# An antibody Fv against a bacterial PC4 domain protein

How does an antibody grip a surface where exposed strands mix charged side chains with tryptophans, and helices lie alongside? Polar groups need partners as they give up water, while aromatic rings need something to rest against. That was the problem posed by our target, a bacterial transcriptional coactivator p15 (PC4) C-terminal domain-containing protein.

The target sequence: MSQPAIKFRDGCLQVVVWRNTSTEGKTYYTVNPQRSYKTGDDTWKESDSLNGDDLLPMAELLREAYRWIREQKKADAMGRKEADQVTAK

The starting Fv: VH: QVQLQQWGAGLLKPSETLSLTCAVYGGFSSGDSDSWIRQPPGKGLEWIGEIFQAGMTNYNPSLKSRVTMSVDTSKNQFSLKVSSVTAADTAVYFCARESIVSFPSMVWGKGTTVTVSS VL: QSVLTQPPSASGTPGQRVSISCSGSSSNIGSKSVWWYQQLPGTAPKLLIFFNDKRPSGVPDRFSGSKSGTSASLAISGLRSEDEADYYCAAFEGYSNWYVFGTGTKVTVL

The predicted pose of the binder on its target:
Amino acid sequence: MSQPAIKFRDGCLQVVVWRNTSTEGKTYYTVNPQRSYKTGDDTWKESDSLNGDDLLPMAELLREAYRWIREQKKADAMGRKEADQVTAK
Amino acid sequence: QVQLQQWGAGLLKPSETLSLTCAVYGGFSSGDSDSWIRQPPGKGLEWIGEIFQAGMTNYNPSLKSRVTMSVDTSKNQFSLKVSSVTAADTAVYFCARESIVSFPSMVWGKGTTVTVSS
Amino acid sequence: QSVLTQPPSASGTPGQRVSISCSGSSSNIGSKSVWWYQQLPGTAPKLLIFFNDKRPSGVPDRFSGSKSGTSASLAISGLRSEDEADYYCAAFEGYSNWYVFGTGTKVTVL
């Protein structure tokens, strides 16, 4: 099961972090870097292709996502540790 | 076509907890993040916070200590609580949903007036 | 900075150009995109400008946005009576990624 956990934004660029749970109950994170663009009929779509000028801004968004995931993994581990202590009683 | 419907108590006494709920229905909905924004009478907009489907939150730092948001994805609903209200919390409260699929896209509710008596 | 500063009011006659400033800091406007909202009395805000200078479909091209340094500006050319509304800028703040609205500007058409 996958759910959006956080989004980092800069102009037409976004990085969506998804929280996933495996069939064994393990939590892991995946990342969707996306660029929004306008079609010829004035509707908006996303693409995983970047323009050259998007590279450095996207790199900064990916760093923000990495930092968030690192901190979230620490928080998830602390929650498991607390839950294991409760069930061990 | 996506519509937001919001409800909750409109008249509160000081020190009570404000509680509002917003439901999303109609059209396409991806439900990436949900927000609450408030507007005191005759004043400007103040972003309260956002919540993601996984339950993570970003709150306005000036309100963080009193604000709790929650999401019920099975009902396509999200909620706001503001504890220890005072007259300063009197405002129109808007819910909003930002779609992950259609950017830039934010759908706003019609607003709920909340009055905190003196 | 947790607030974006706008003039409280602006006015013009029909056909004139009105500009609204939005002053922020390096942690918001200086490093993040600026959004503009129009709010008619008794209604929820409507997105007018996103990504500093882009218009959603249905927004007339007489609305334009710009950004320089830590400040942004909304311009309304060819002012019309239906442009009488409150206008708010907005931007995300810092690495905590939370949203800040401007103080608001009431535009009056004389």

Numbering is sequential along each chain. I'll mark every antibody residue as heavy or light, so all others are the target's. The structures, and every verdict on binding, were computed rather than measured. Each step began from the best design so far, and only favored mutations were carried forward.

1. The starting Fv could not be placed reliably on the target, so its contacts were unknown. The first mutation, heavy A54L, enlarged a side chain in CDR-H2. It was predicted to impair binding, and the placement stayed too uncertain to say why.

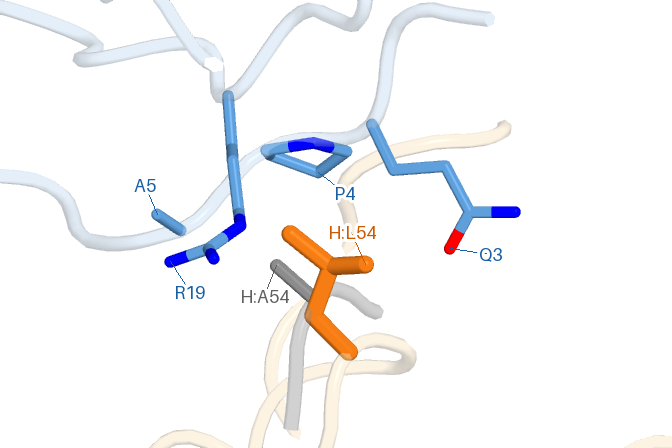
Heavy A54L is shown with the old side chain gray, the new one orange, and target Gln3, Pro4, Ala5 and Arg19 blue. Here and below, any dashes link polar atoms that lie close in one sampled model; the text follows the consensus of the predictions, so the two can differ.

2. Next came heavy I100W with light F51I/N97W, adding a tryptophan to each third loop and removing a ring from CDR-L2. The calculation disfavored the set and gave no dependable contacts to interpret.

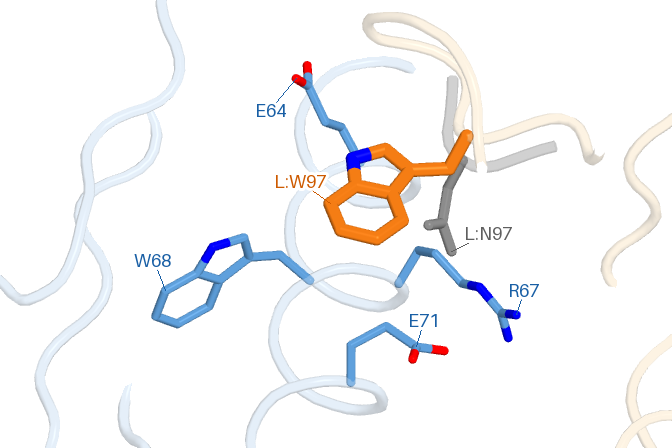
Light N97W appears near target Glu64, Arg67, Trp68 and Glu71, with the old binder laid onto the new pose.

3. Heavy S33W/F103Y and light S33H put rings in both first loops and a hydroxyl in CDR-H3. The modelled interaction got weaker, and its geometry remained unresolved.

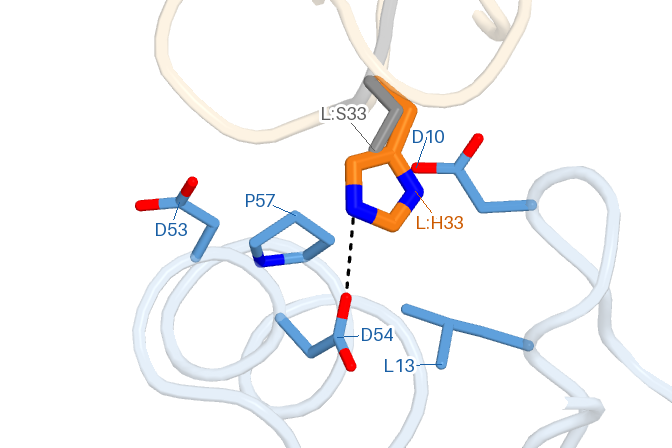
Light S33H appears near target Asp10, Leu13, Asp53 and Asp54, with the old binder laid onto the new pose.

4. Heavy F52W/F103N and light R55E enlarged one ring, removed another and reversed a charge. They were predicted to weaken binding, again without a trustworthy structure to explain it.

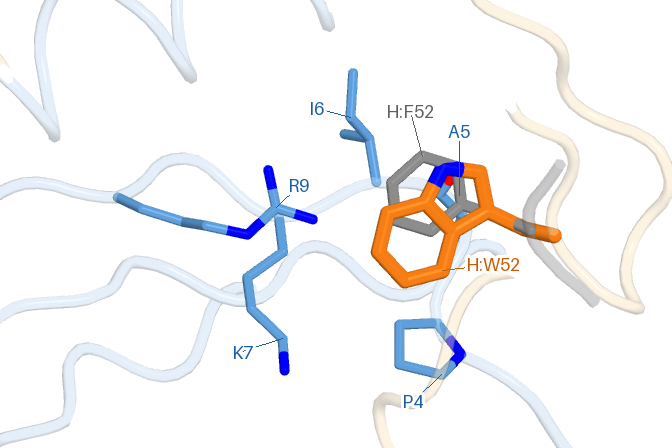
Heavy F52W is drawn with target Pro4, Ala5, Ile6, Lys7 and Arg9.

5. Heavy G31S/M56N brought small polar side chains into CDR-H1 and CDR-H2. The pair was favored and became the best design so far, now with a well-defined complex. Heavy Ser31 only grazed Pro4 and Lys7, while heavy Asn56 lay against Ala5 and Trp68 and hydrogen-bonded to Gln72. That amide plausibly helped anchor the loop, though neither mutation was tested alone.

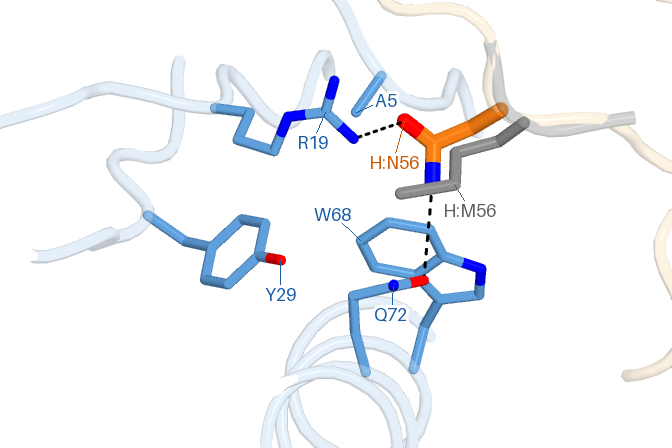
Heavy M56N is shown with target Ala5, Arg19, Tyr29, Trp68 and Gln72.

6. Heavy S31D/F52Y/N56T changed both of those residues, along with heavy Phe52, whose ring covered Ala5, Ile6 and Lys7. Predicted binding weakened sharply, and the placement became uncertain again. The added hydroxyl may have crowded the strand, or threonine may have fallen short of Gln72; the effects could not be separated.

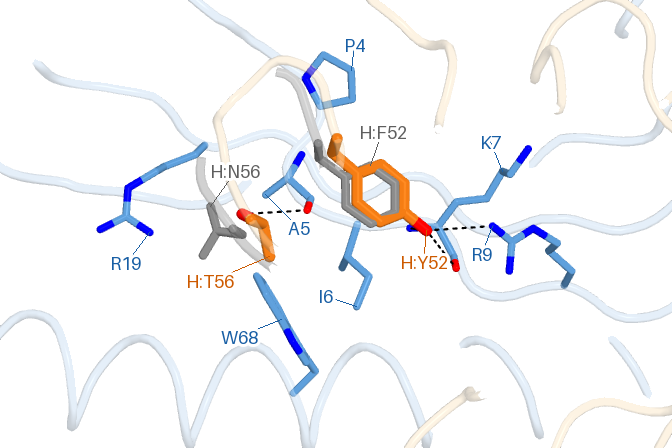
Heavy F52Y/N56T is shown with target Ala5, Ile6, Lys7, Arg19 and Trp68.

7. Heavy N56D and light S33G altered two hydrogen-bonding residues, the partners of Gln72 and the Gly11 backbone, respectively. This step was strongly disfavored and left no reliable complex. A charge beside Trp68 could have been costly, as could losing the serine hydroxyl.

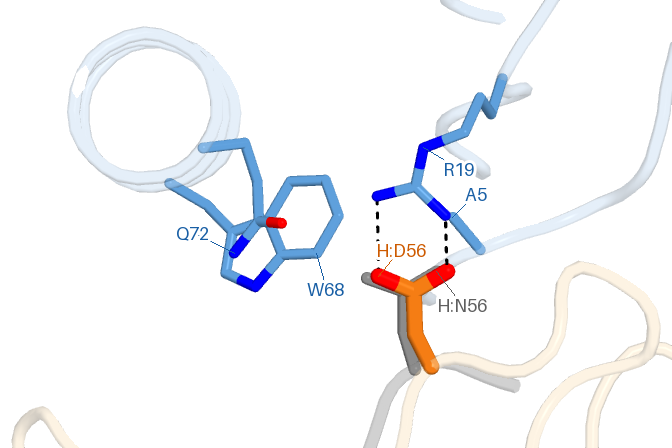
Heavy N56D appears with target Ala5, Arg19, Trp68 and Gln72.

8. Now consider heavy D32Y/V101G with light F51L. Heavy Asp32 had no lasting contact, heavy Val101 brushed Trp44, and light Phe51 rested on Gly11, Cys12 and Trp44. The combination was predicted to improve binding and was kept. Heavy Gly101 made a backbone hydrogen bond to Ser36, heavy Tyr32 skimmed Pro4, and heavy Ile100 gained packing against Pro4 and Val16. However, light Leu51 lost Cys12, and heavy Glu98 lost its salt bridge to Lys7. Perhaps glycine let CDR-H3 settle closer, outweighing those losses.

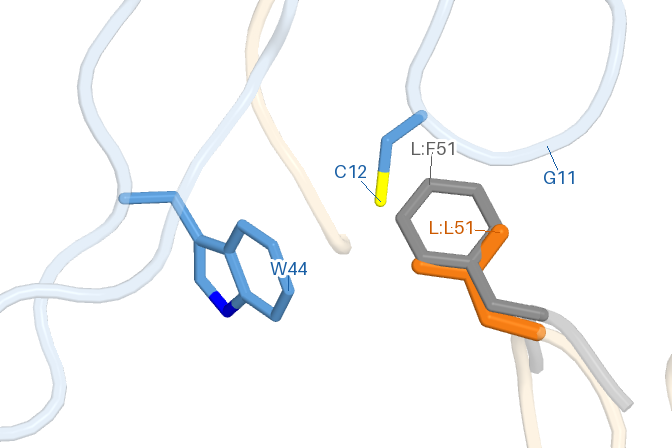
Light F51L is drawn with target Gly11, Cys12 and Trp44.

9. Heavy A54L returned, together with light S33T. Heavy Ala54 sat among Gln3, Ala5 and Arg19, bonded backbone to backbone with Pro4; light Ser33 just reached Gly11. The modelled interaction got much weaker and lost its defined geometry. Together with step 1, this suggested too little room for leucine, although threonine may have contributed.

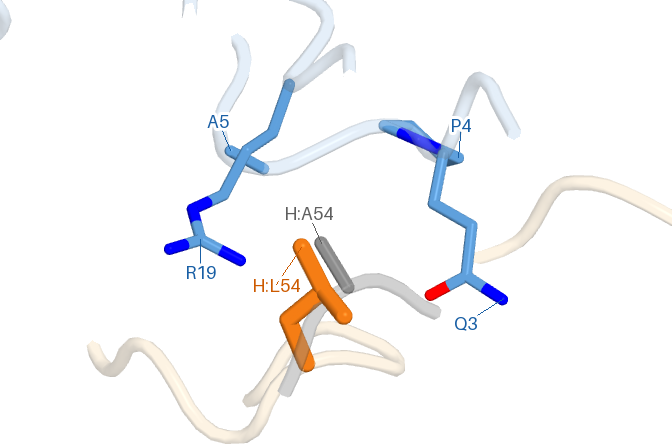
Heavy A54L is shown with target Gln3, Pro4, Ala5 and Arg19.

10. Heavy N56Q/S99D lengthened the amide contacting Ala5, Trp68 and Gln72, and put a charge where serine had grazed Lys7. The pair was predicted to impair binding greatly. Yet heavy Gln56 kept the same partners, and although heavy Asp99 made no steady contact, its neighbors gained bonds to Lys7 and Gln14. The contacts did not explain so large a loss.

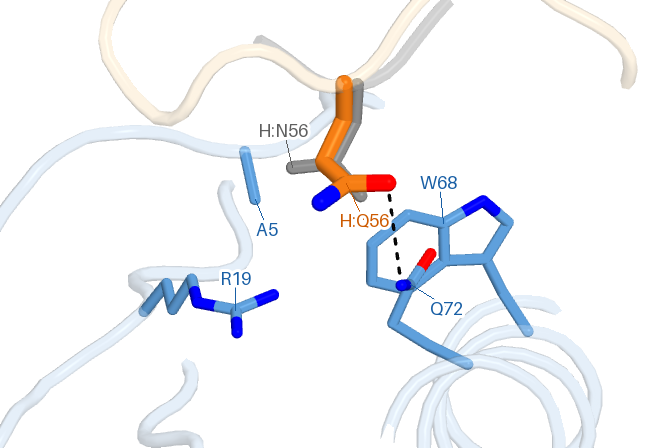
Heavy N56Q appears with target Ala5, Arg19, Trp68 and Gln72.

11. Heavy F52G, on its own, removed the ring lying across Ala5, Ile6 and Lys7. The calculation strongly disfavored it and could no longer settle on a placement. That ring probably supplied key packing, and glycine may also have loosened the loop.

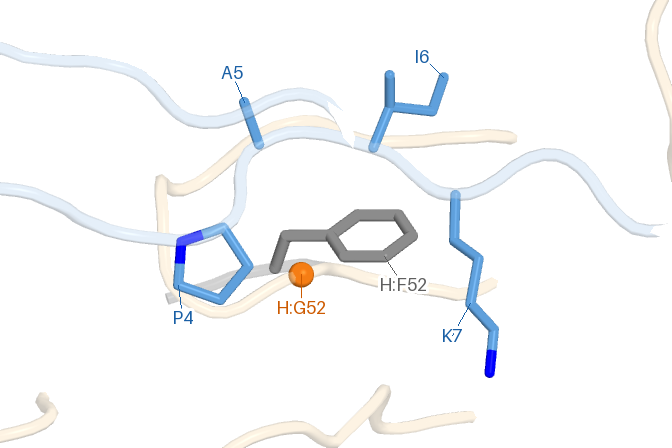
Heavy F52G is shown with target Pro4 through Lys7, with the variant laid onto the earlier design's pose.

12. Heavy F52L made the same position aliphatic, while light Y95K replaced a ring resting on Glu60 and Glu64 in a helix. Predicted binding fell steeply. Heavy Leu52 touched Pro4, Ala5 and Ile6, and light Lys95 found no stable partner despite the nearby acids. Elsewhere, salt bridges formed while contacts with Arg9, Ser36 and Trp44 were lost. Extra charge pairs apparently could not replace the aromatic fit.

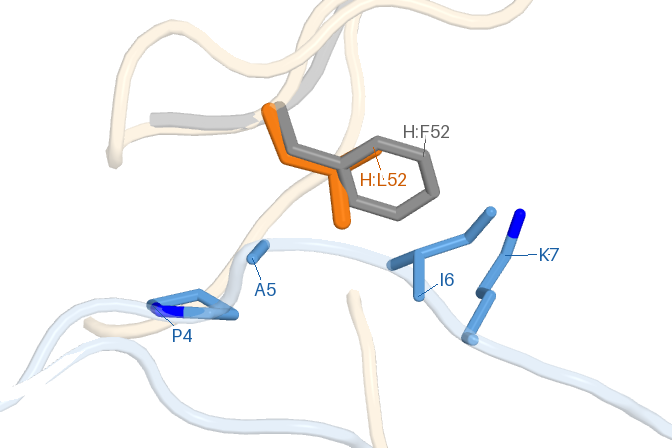
Heavy F52L is drawn with target Pro4, Ala5, Ile6 and Lys7.

13. Heavy A54S added a hydroxyl amid Gln3, Ala5 and Arg19, and light K32R replaced a lysine bonded to the Arg9 backbone. The modelled interaction became far weaker. Heavy Ser54 lost Gln3 but added a hydrogen bond to the Pro4 backbone; light Arg32 kept its bond and reached Asp10. These contacts offered no clear explanation, though burying a hydroxyl can be costly.

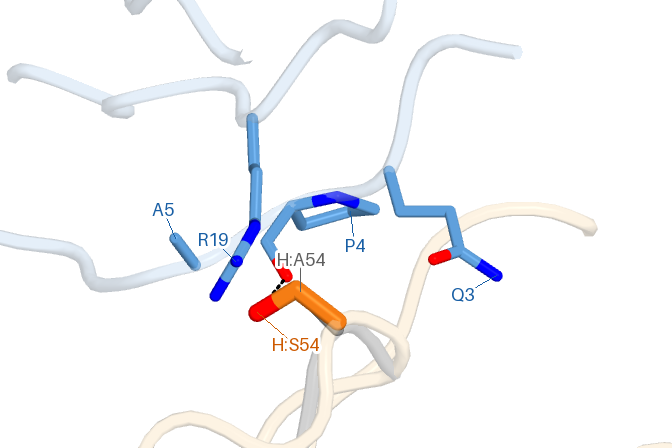
Heavy A54S appears with target Gln3, Pro4, Ala5 and Arg19.

14. Heavy E98Q neutralized the glutamate that formed a salt bridge with Arg9. It was predicted to weaken binding. Heavy Gln98 made only glancing contact with that arginine, and since the two side chains are similar in size, charge was probably what mattered.

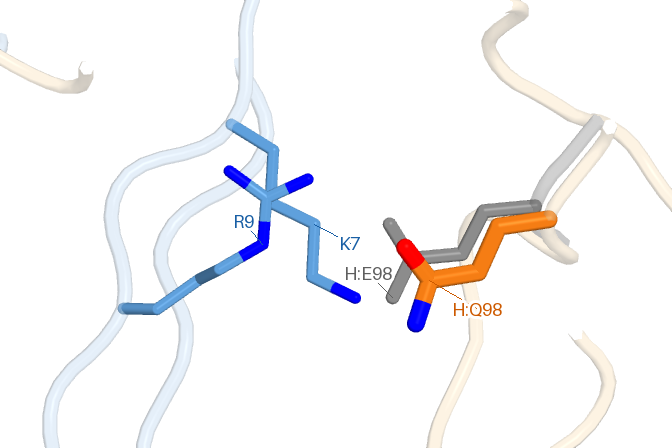
Heavy E98Q is shown with target Lys7 and Arg9.

15. Heavy Y32V/F103W shrank a residue skimming Pro4 and enlarged a ring lying against Ser36 and Trp44. The pair was disfavored. Heavy Val32 brushed Pro4 and Lys7, and heavy Trp103 additionally reached Arg9, but heavy Ile100 lost its packing against Pro4 and Val16, and light Lys32 its bond to Arg9. The larger ring may have displaced its neighbors.

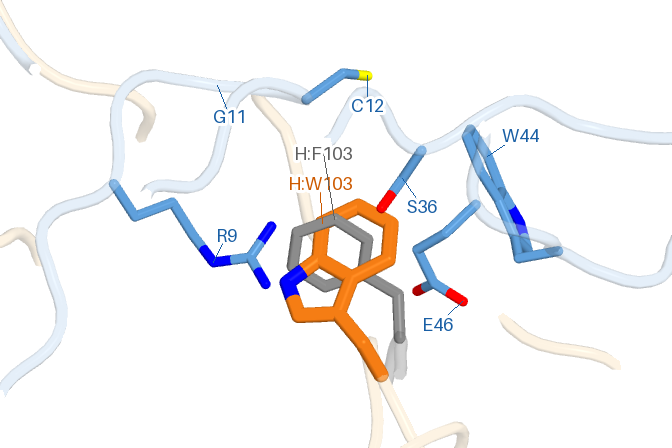
Heavy F103W is drawn with target Arg9, Ser36, Trp44 and Glu46.

16. Light F92E/Y99E put acids in place of two CDR-L3 aromatics, neither in steady contact with the target. This was predicted to strengthen binding and was carried forward. Neither glutamate engaged the target; light Asn97 shifted from Phe8 to Ile6, and light Leu51 lost Trp44. The contacts left the gain unexplained, though longer-range attraction to Lys7 and Arg9 was one possibility.

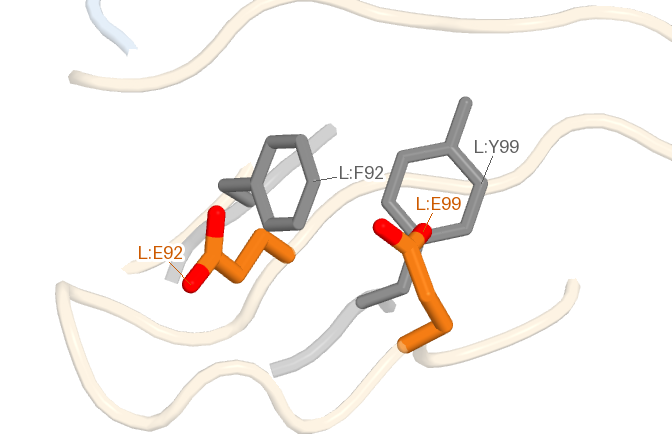
Light F92E/Y99E is shown with no target residue close enough to draw.

17. Light L51F restored the ring where leucine now touched only Gly11. The modelled interaction got stronger, and the mutation was kept. Light Phe51 spanned Arg9, Gly11 and Cys12, while the backbones of heavy Ala54, heavy Ser102 and heavy Phe103 gained hydrogen bonds to Arg19, Gln14 and Ser36, respectively. The broader side chain probably seated the Fv better, so step 8 may have been favored despite its leucine.

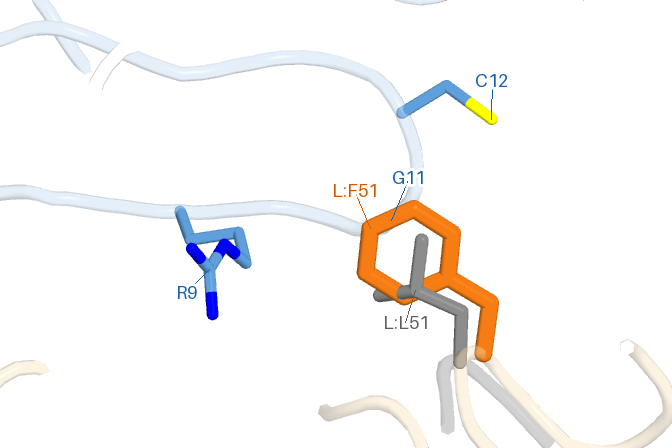
Light L51F appears with target Arg9, Gly11 and Cys12.

The best design overall therefore carried heavy G31S/D32Y/M56N/V101G and light F92E/Y99E. It was predicted to bind far better than the start, with a confidently modelled interface.

Its sequence: VH: QVQLQQWGAGLLKPSETLSLTCAVYGGFSSSYSDSWIRQPPGKGLEWIGEIFQAGNTNYNPSLKSRVTMSVDTSKNQFSLKVSSVTAADTAVYFCARESIGSFPSMVWGKGTTVTVSS VL: QSVLTQPPSASGTPGQRVSISCSGSSSNIGSKSVWWYQQLPGTAPKLLIFFNDKRPSGVPDRFSGSKSGTSASLAISGLRSEDEADYYCAAEEGYSNWEVFGTGTKVTVL

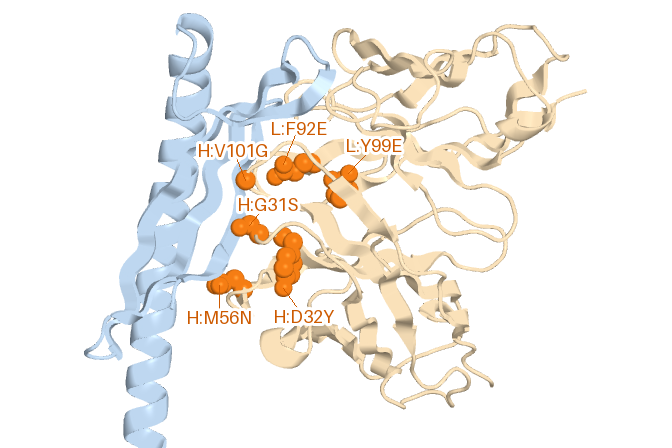
The final complex shows the target pale blue, the binder pale orange, and side chains differing from the start as orange spheres.

So what did this target want? Along the strand from Gln3 to Arg9, the predictions favored phenylalanine at heavy 52 and a small alanine at heavy 54, whose backbone paired with Pro4. They favored designs with asparagine at heavy 56, beside Trp68 and Gln72. Acids met the strand's basic residues, heavy Glu50 pairing with Lys7 and heavy Glu98 with Arg9, though only the latter was tested.

Around that core, the predictions favored phenylalanine over leucine at light 51. The preferred design also had a flexible heavy Gly101, heavy Phe103 against Trp44 and light Tyr95 against the helix, although these positions were varied only in combinations.

The changes to avoid, by these calculations, were stripping the ring from heavy 52, adding bulk at heavy 54 and neutralizing heavy 98. Even close substitutes for heavy Asn56 appeared only in strongly disfavored designs, and extra hydrogen bonds or salt bridges were no guarantee of stronger predicted binding.